The target is a DUF6957 domain-containing protein from Pseudomonadaceae, possibly a single domain of it.

Target sequence: MDELNKLGELLYGPGEAMQGTEMSVEDAIEFVQERYPSRPFCLVRDWIWIDLELPDRLIQEVQNDQQQPVLLYAHNVVHDYAERFPAPGSYVRTTLLVSFSEGFIFQTRNTVYVLLGTGKRKRAKPEVLRGLF

Starting nanobody sequence: QVQLVESGGALVQPGGSLRLSCAASGFTKRRNFMRWYRQAPGKEREWVAGMYSKRGTTSYEDSVKGRFTISRDDARNTVYLQMNSLKPEDTAVYYCNVIERKEYWGQGTQVTVSS

Co-folded model of the target and the binder:
């Protein structure tokens, strides 16, 4: 059982559909700027919500730190307000989820991610994701 | 001075319908990001539905999708929540929320779904 094959299935294989927002890029930028005026933000398409498979003890530790055992991977960064990615079309793998709201706002400690369009929801062990670093 | 006033909350039987209204005044802009939240007894306030563009892009919490519809009358600066196929678990105080650089909240209107 090859970790590279598991990563390939995670990133490119089938998964449960999950709906983000159908806002245009322009409306999404305006919304985030009005709602989170001082926060760096990033608009993404072709995203994957990844529920991390952790022992209950580690889940508790994550939640005690005001986070959830969830990461996001997106194949397509459409807009990056903080200009931390070299160009549109770059991929991203986030840090742990702090807050998910309104069905499309995925917040980490440092960044607000807007989930555009339809993505996927999957489960993975942390070991599978190590190849992304 | 910004004000949001909800109305239309009532006691209704399961399977029934209600239409909530939220009249907004005191805003300098006519376009708003307008949302509905609810708070059941002993629970945290939760997002229900929102309108996220002047073109009418909407989003709904999963448990209300297909049953609730958010809409807006720009001429009256009023947002509505049409609630169909109501269930006992929809019982809550419903709040209107508007974003214009910060969040503004109404006082809430009580919806009770009971036999």
């Amino acid at each position: 059982m090859d970790e590279l094959n598991k990563l390939g299935e995670l990133l490119y294989g089938p998964g449960e559909a999950m709906q983000g927002t159908e806002m245009s890029v322009e409306d999404a930028i305006e919304f985030v700027q009005e709602r989170y005026p001082s926060r760096p933000f990033c608009l993404v398409r072709d995203w994957i919500w990844i529920d991390l498979e952790l022992p209950d003890r580690l889940i508790q530790e994550v939640q005690n730190d005001q986070q959830q055992p969830v990461l996001l991977y997106a194949h397509n960064v459409v807009h990056d307000y903080a200009e931390r990615f070299p160009a549109p079309g770059s991929y991203v793998r986030t840090t742990l989820l702090v807050s998910f709201s309104e069905g499309f706002i995925f917040q980490t400690r440092n960044t607000v991610y807007v989930l555009l369009g339809t993505g996927k929801r999957k489960r993975a062990k942390p070991e599978v994701l190590r190849g992304l670093f | 001075q910004v004000q949001l006033v909800e109305s239309g909350g009532a006691l209704v039987q399961p399977g029934g319908s209600l239409r909530l209204s939220c009249a907004a005044s005191g805003f300098t802009k006519r376009r708003n990001f307008m949302r509905w939240y609810r708070q059941a007894p002993g629970k945290e306030r939760e997002w229900v539905a929102g309108m996220y563009s002047k073109r009418g892009t909407t989003s709904y919490e999963d448990s209300v999708k297909g049953r609730f519809t958010i809409s807006r009358d720009d001429a009256r600066n009023t947002v509505y929540l049409q609630m169909n196929s109501l269930k006992p678990e929809d019982t809550a105080v419903y709040y209107c929320n508007v974003i214009e650089r910060k969040e503004y909240w109404g006082q809430g209107t009580q919806v009770t779904v009971s036999s």

The target site spans helix residues Asp27, Glu30, Phe31, Glu34 and Arg35, strand residues Thr21 and Phe104, and loop residues Glu22, Met23, Ser24, Glu102 and Gly103. Numbering is sequential along each chain and follows no antibody scheme. All structures and effects on binding are computed, so they are plausible estimates rather than measurements. Each step makes one substitution in the baseline, the best binder so far.

## Step 1: position 55

With asparagine in place of Arg55 in CDR2, predicted binding is much weaker. The variant cannot be placed reliably on the target. Arg55 has no steady partner, so contacts do not explain the loss.

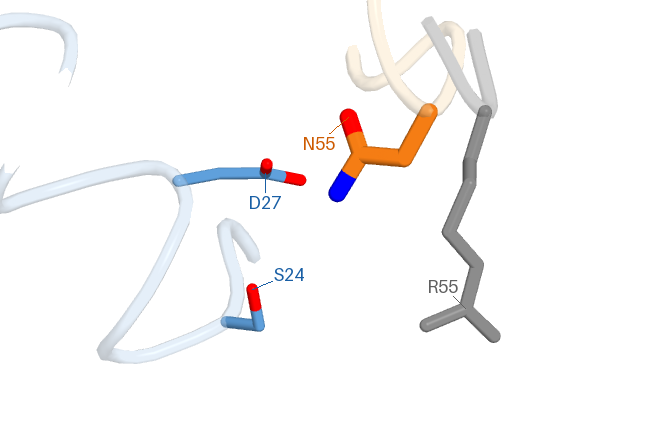
Asparagine (orange) in place of Arg55 (gray), overlaid on the baseline pose, with target Ser24 and Asp27 (blue). Dashes in these pictures mark polar contacts in a single prediction; the text follows the consensus of the predictions, so the two can differ.

## Step 2: position 54

Arginine in place of Lys54 in CDR2 is predicted to be neutral and is not kept. Both residues are positively charged, and neither touches the target consistently.

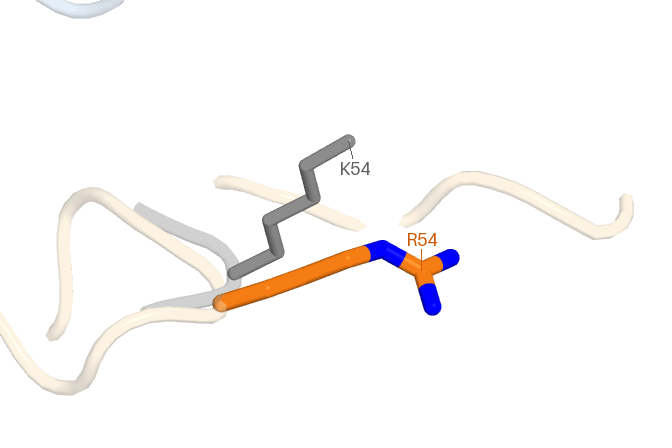
Arginine in place of Lys54, with no target residue near enough to draw.

## Step 3: position 52

Serine in place of Tyr52 in CDR2 ranks far lower. The tyrosine lies against target Met23, Phe31 and Phe104 and hydrogen-bonds to target Glu102. Serine yields no dependable pose, probably because it cannot cover this hydrophobic patch.

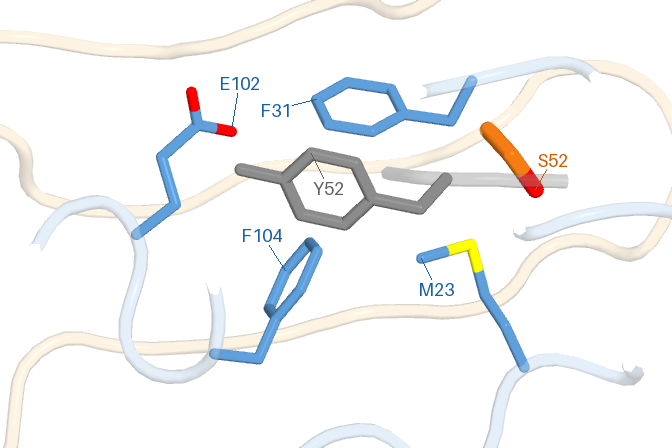
Serine in place of Tyr52, overlaid on the baseline pose, with target Met23, Phe31, Glu102 and Phe104.

## Step 4: position 35

Asparagine in place of binder Arg35 in CDR1 is predicted to be strongly deleterious. The arginine forms a salt bridge with target Glu102 but sits near the target's own Arg35. The pose becomes uncertain without it, suggesting that the bridge outweighs the repulsion.

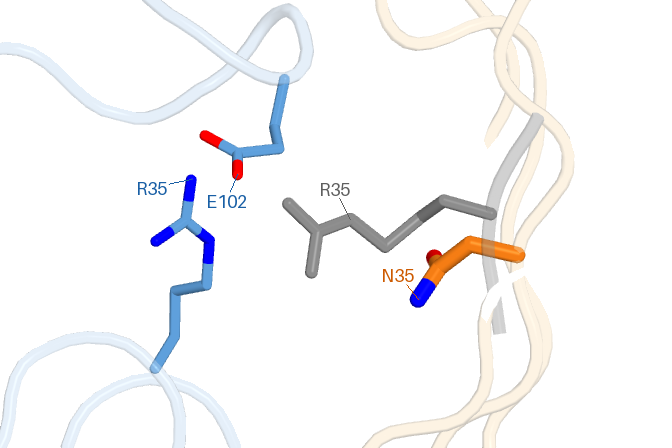
Asparagine in place of binder Arg35, with target Arg35 and Glu102.

## Step 5: position 57

Tyrosine in place of Thr57 in CDR2 makes predicted binding much weaker. Threonine rests against target Met23, whereas the variant has no well-defined pose. The ring may be too bulky to fit beside this target loop.

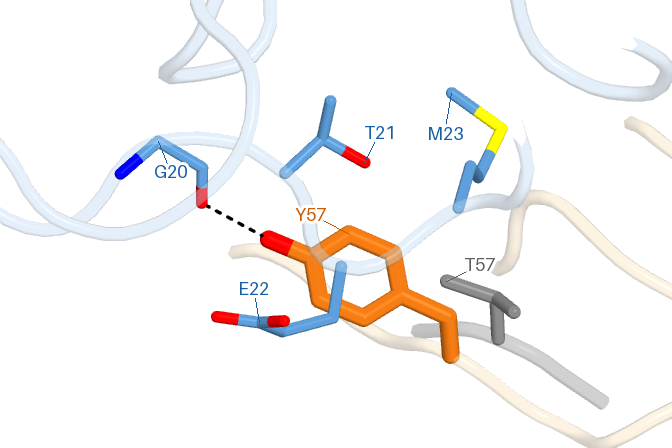
Tyrosine in place of Thr57, with target Gly20, Thr21, Glu22 and Met23.

## Step 6: position 35

Tyrosine in place of binder Arg35 ranks far below the baseline. No reliable complex emerges, and a neutral ring apparently cannot stand in for the charge pairing with target Glu102.

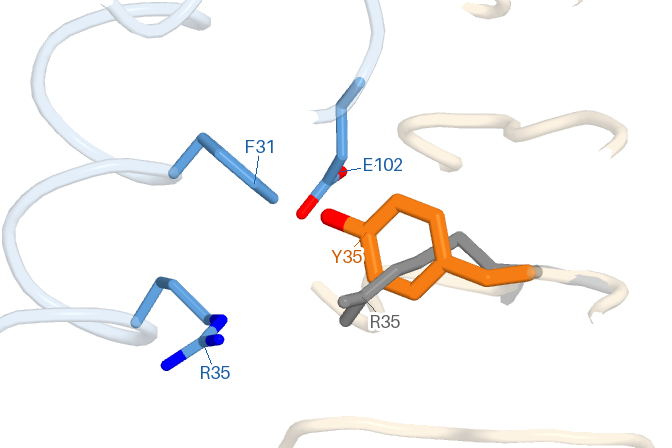
Tyrosine in place of binder Arg35, overlaid on the baseline pose, with target Phe31, Arg35 and Glu102.

## Step 7: position 35

With glutamine in place of binder Arg35, predicted binding is far weaker. Glutamine reaches further than asparagine, yet the pose is again unresolved. All three replacements are uncharged, which points to the lost salt bridge with target Glu102.

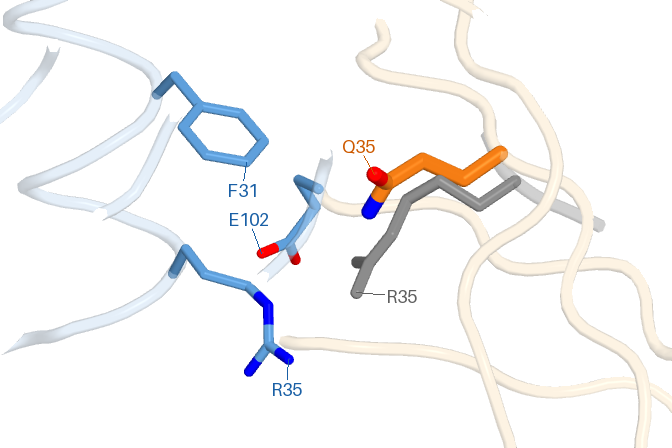
Glutamine in place of binder Arg35, with target Phe31, Arg35 and Glu102.

## Step 8: position 32

Lysine in place of Asn32 in CDR1 is predicted to be beneficial and enters the baseline. Asparagine has no lasting contact, while lysine forms salt bridges with target Asp27 and Glu30 and lies against the latter. Pairing with this acidic helix face likely outweighs the loss of packing between binder Ser53 and target Asp27.

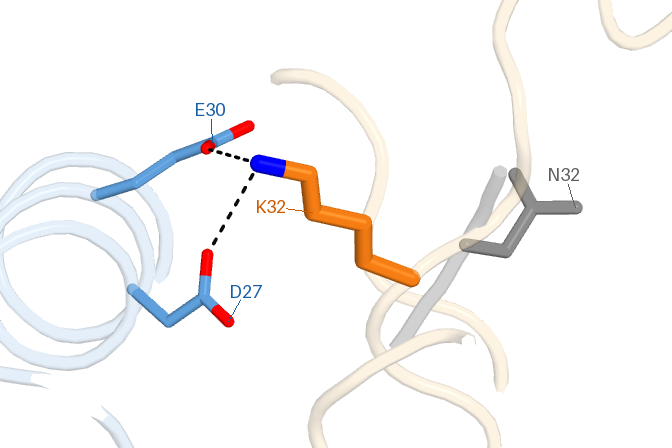
Lysine in place of Asn32, with the old binder overlaid on the new pose beside target Asp27 and Glu30.

## Step 9: position 55

Asparagine in place of Arg55, now in the binder carrying Lys32, ranks far lower. The variant's placement is uncertain, although Arg55 still lacks a steady contact. Longer-range attraction to the acidic site is one possible role for the arginine.

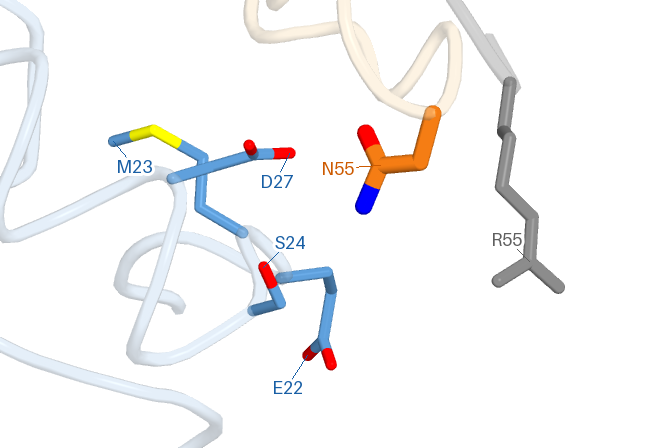
Asparagine in place of Arg55, overlaid on the baseline pose, with target Glu22, Met23, Ser24 and Asp27.

## Step 10: position 103

Histidine in place of Glu103 in CDR3 gives weaker predicted binding. Both side chains lie against target Arg35, but only glutamate forms a salt bridge with it, which probably accounts for the difference.

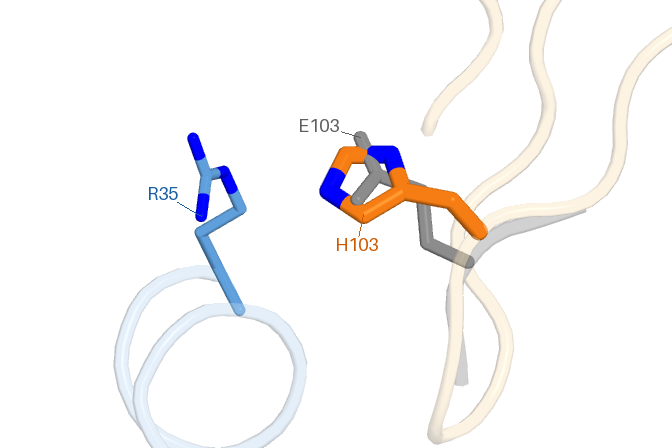
Histidine in place of Glu103, with target Arg35.

## Step 11: position 99

Glutamate in place of Ile99 in CDR3 is predicted to be highly deleterious. Isoleucine nestles against target Phe31, Glu34 and Arg35, and the variant finds no convincing pose. A carboxylate is presumably ill suited to the aromatic ring and the neighboring acid.

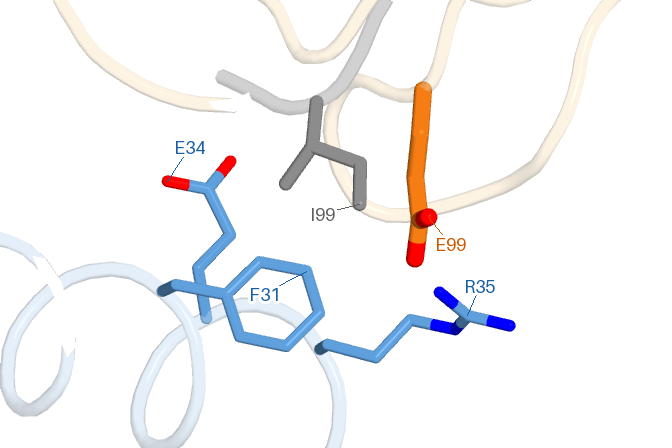
Glutamate in place of Ile99, with target Phe31, Glu34 and Arg35.

## Step 12: position 57

Alanine in place of binder Thr57 ranks higher and is carried forward. Threonine touches target Glu22 and Met23 in the baseline, and alanine keeps only Met23. Binder Ser59 gains a hydrogen bond to the backbone of target Glu102, while binder Lys32 loses its packing against target Glu30 but keeps the salt bridge. Together with the tyrosine result, this suggests that a small residue lets CDR2 settle better.

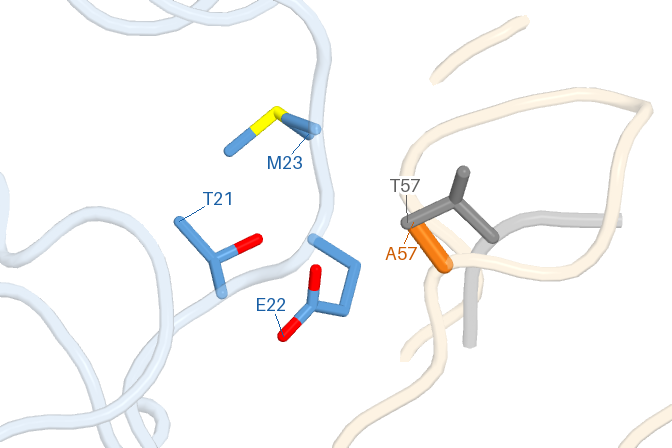
Alanine in place of Thr57, with target Thr21, Glu22 and Met23.

## Step 13: position 52

With lysine in place of binder Tyr52, predicted binding is much weaker. The tyrosine covers target Met23, Phe31, Glu102 and Phe104, and lysine gives no trustworthy pose. Although it could in principle pair with the glutamate, its flexible, charged chain seems a poor match for the nonpolar residues.

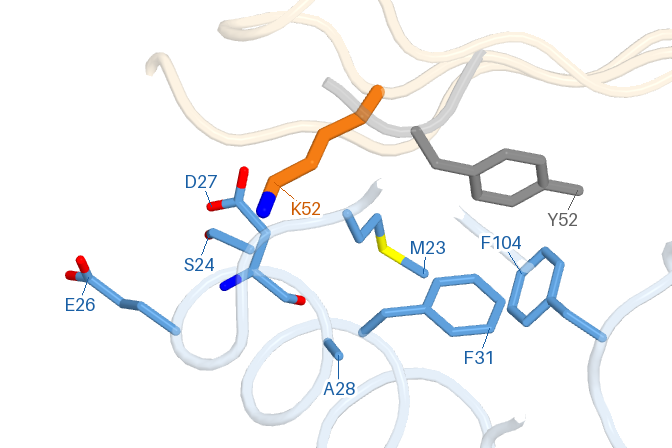
Lysine in place of Tyr52, overlaid on the baseline pose, with target residues including Met23, Asp27, Phe31 and Phe104.

## Step 14: position 33

Isoleucine in place of Phe33 in CDR1 ranks far lower. Packing shifts from target Glu30 and Phe31 to Phe31 and Glu34. Binder Lys32 loses both salt bridges, and binder Ile99 loses contact with target Phe31. New contacts from binder Ser53 and Ser59, to target Asp27 and Phe104 respectively, do not compensate. The flat ring may hold its neighbors in register along the helix.

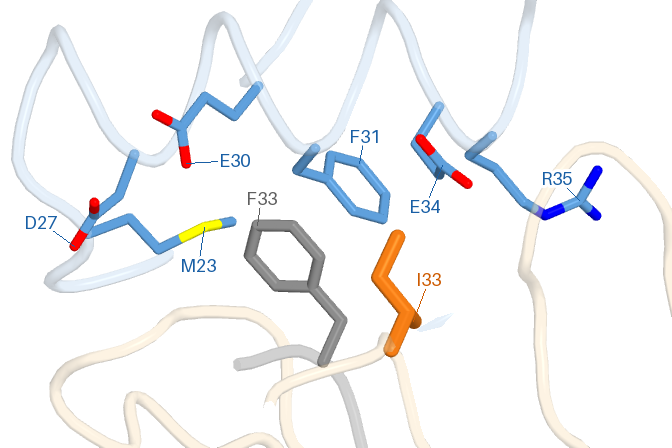
Isoleucine in place of Phe33, with target residues including Asp27, Glu30, Phe31 and Glu34.

## Step 15: position 52

Asparagine in place of binder Tyr52 is predicted to be strongly deleterious. The complex is poorly defined. An amide can donate a hydrogen bond, but it probably lacks the ring's reach to target Glu102 and its broad nonpolar surface.

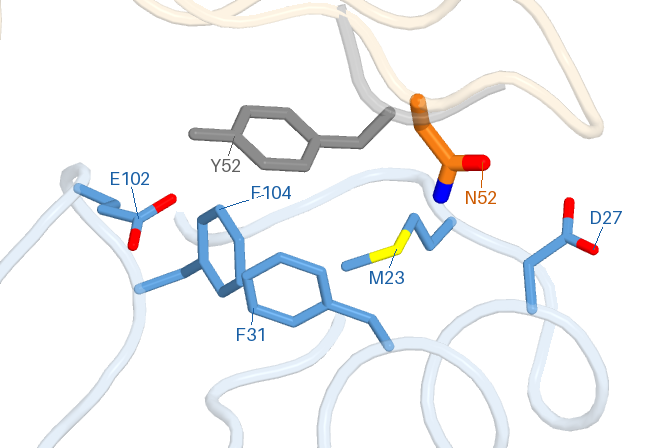
Asparagine in place of Tyr52, overlaid on the baseline pose, with target Met23, Asp27, Phe31, Glu102 and Phe104.

## Step 16: position 32

Glutamate in place of binder Lys32 weakens predicted binding. The salt bridges to target Asp27 and Glu30 disappear and glutamate finds no stable partner, although binder Ser59 gains contact with target Phe104. This fits a preference for positive charge opposite the two acids.

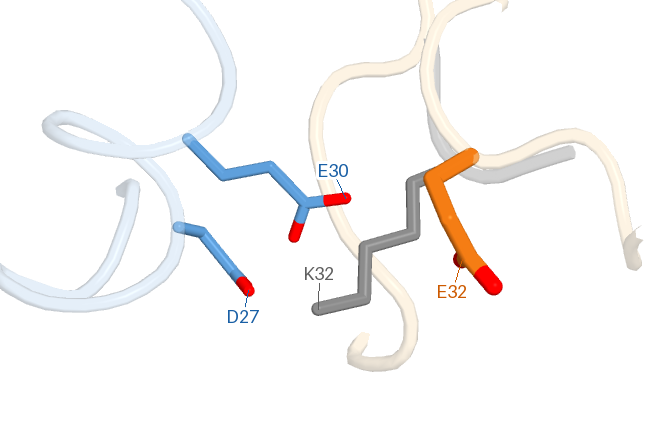
Glutamate in place of Lys32, with target Asp27 and Glu30.

## Step 17: position 52

Alanine in place of binder Tyr52 ranks far lower. It removes both ring and hydroxyl and, like serine, lysine and asparagine, leaves the pose in doubt. None of these variants separates the value of aromatic packing from that of the hydrogen bond.

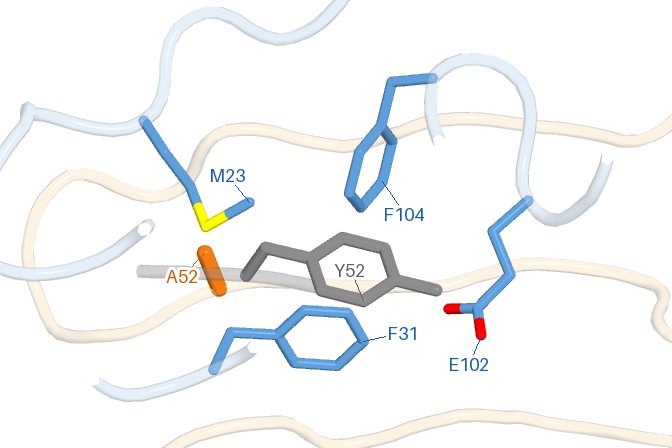
Alanine in place of Tyr52, overlaid on the baseline pose, with target Met23, Phe31, Glu102 and Phe104.

## Step 18: position 53

With glycine in place of Ser53 in CDR2, predicted binding is stronger, and the substitution is kept. Serine only grazes target Asp27, and glycine lightly brushes target Met23 and Asp27. Neighboring binder Lys54 gains a backbone hydrogen bond to target Asp27, perhaps because glycine lets the loop adjust.

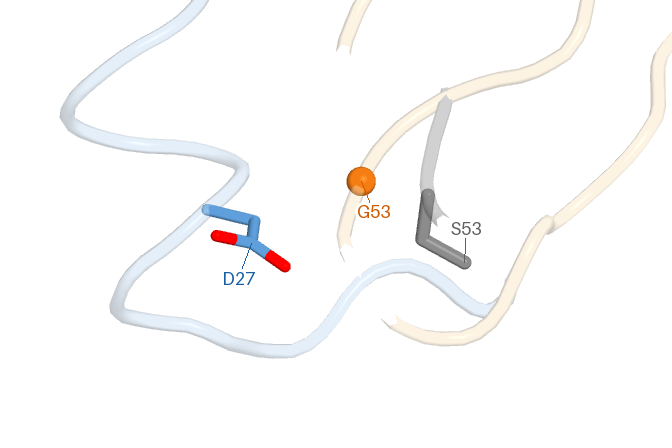
Glycine in place of Ser53, with target Asp27.

## The resulting design

The best design carries lysine in place of Asn32, glycine in place of Ser53 and alanine in place of Thr57. It ranks far higher than the start, and its interface is predicted with confidence.

Final sequence: QVQLVESGGALVQPGGSLRLSCAASGFTKRRKFMRWYRQAPGKEREWVAGMYGKRGATSYEDSVKGRFTISRDDARNTVYLQMNSLKPEDTAVYYCNVIERKEYWGQGTQVTVSS

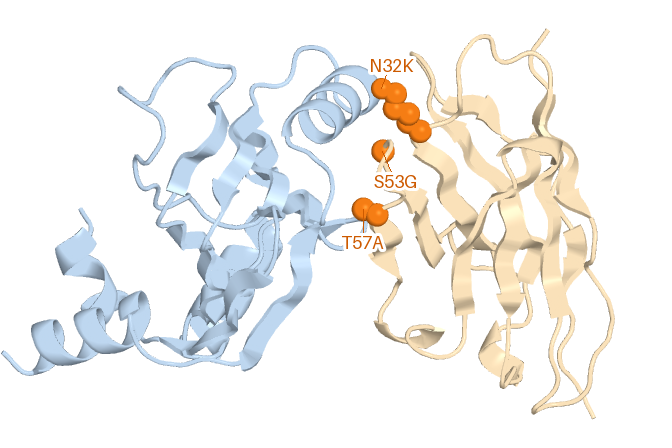
The final complex, with the target in pale blue, the binder in pale orange and side chains that differ from the start as orange spheres.

## What the target favors

The predictions favor a nonpolar center flanked by positive charge. Binder Tyr52, Phe33 and Ile99 all meet target Phe31, and Tyr52 also reaches target Met23, Phe104 and Glu102. Around them, binder Lys32 pairs with target Asp27 and Glu30, and binder Arg35 with target Glu102. Binder Trp47, Ser59 and Arg101 add contacts whose importance is untested.

In CDR2, the predictions favor small residues at 53 and 57 and accept lysine or arginine at 54. Arginine is much preferred to asparagine at 55, and in the final complex it hydrogen-bonds to the backbone of target Glu22 and rests against target Ser24. Glutamate is preferred to histidine at binder position 103, although its salt bridge is not among the final contacts.

The changes predicted to be most deleterious, and so best avoided, are removing the binder's aromatic rings at 33 or 52, neutralizing 35 or 55, adding bulk at 57 and placing an acid at 99. An acid at 32 is also disfavored, though less severely.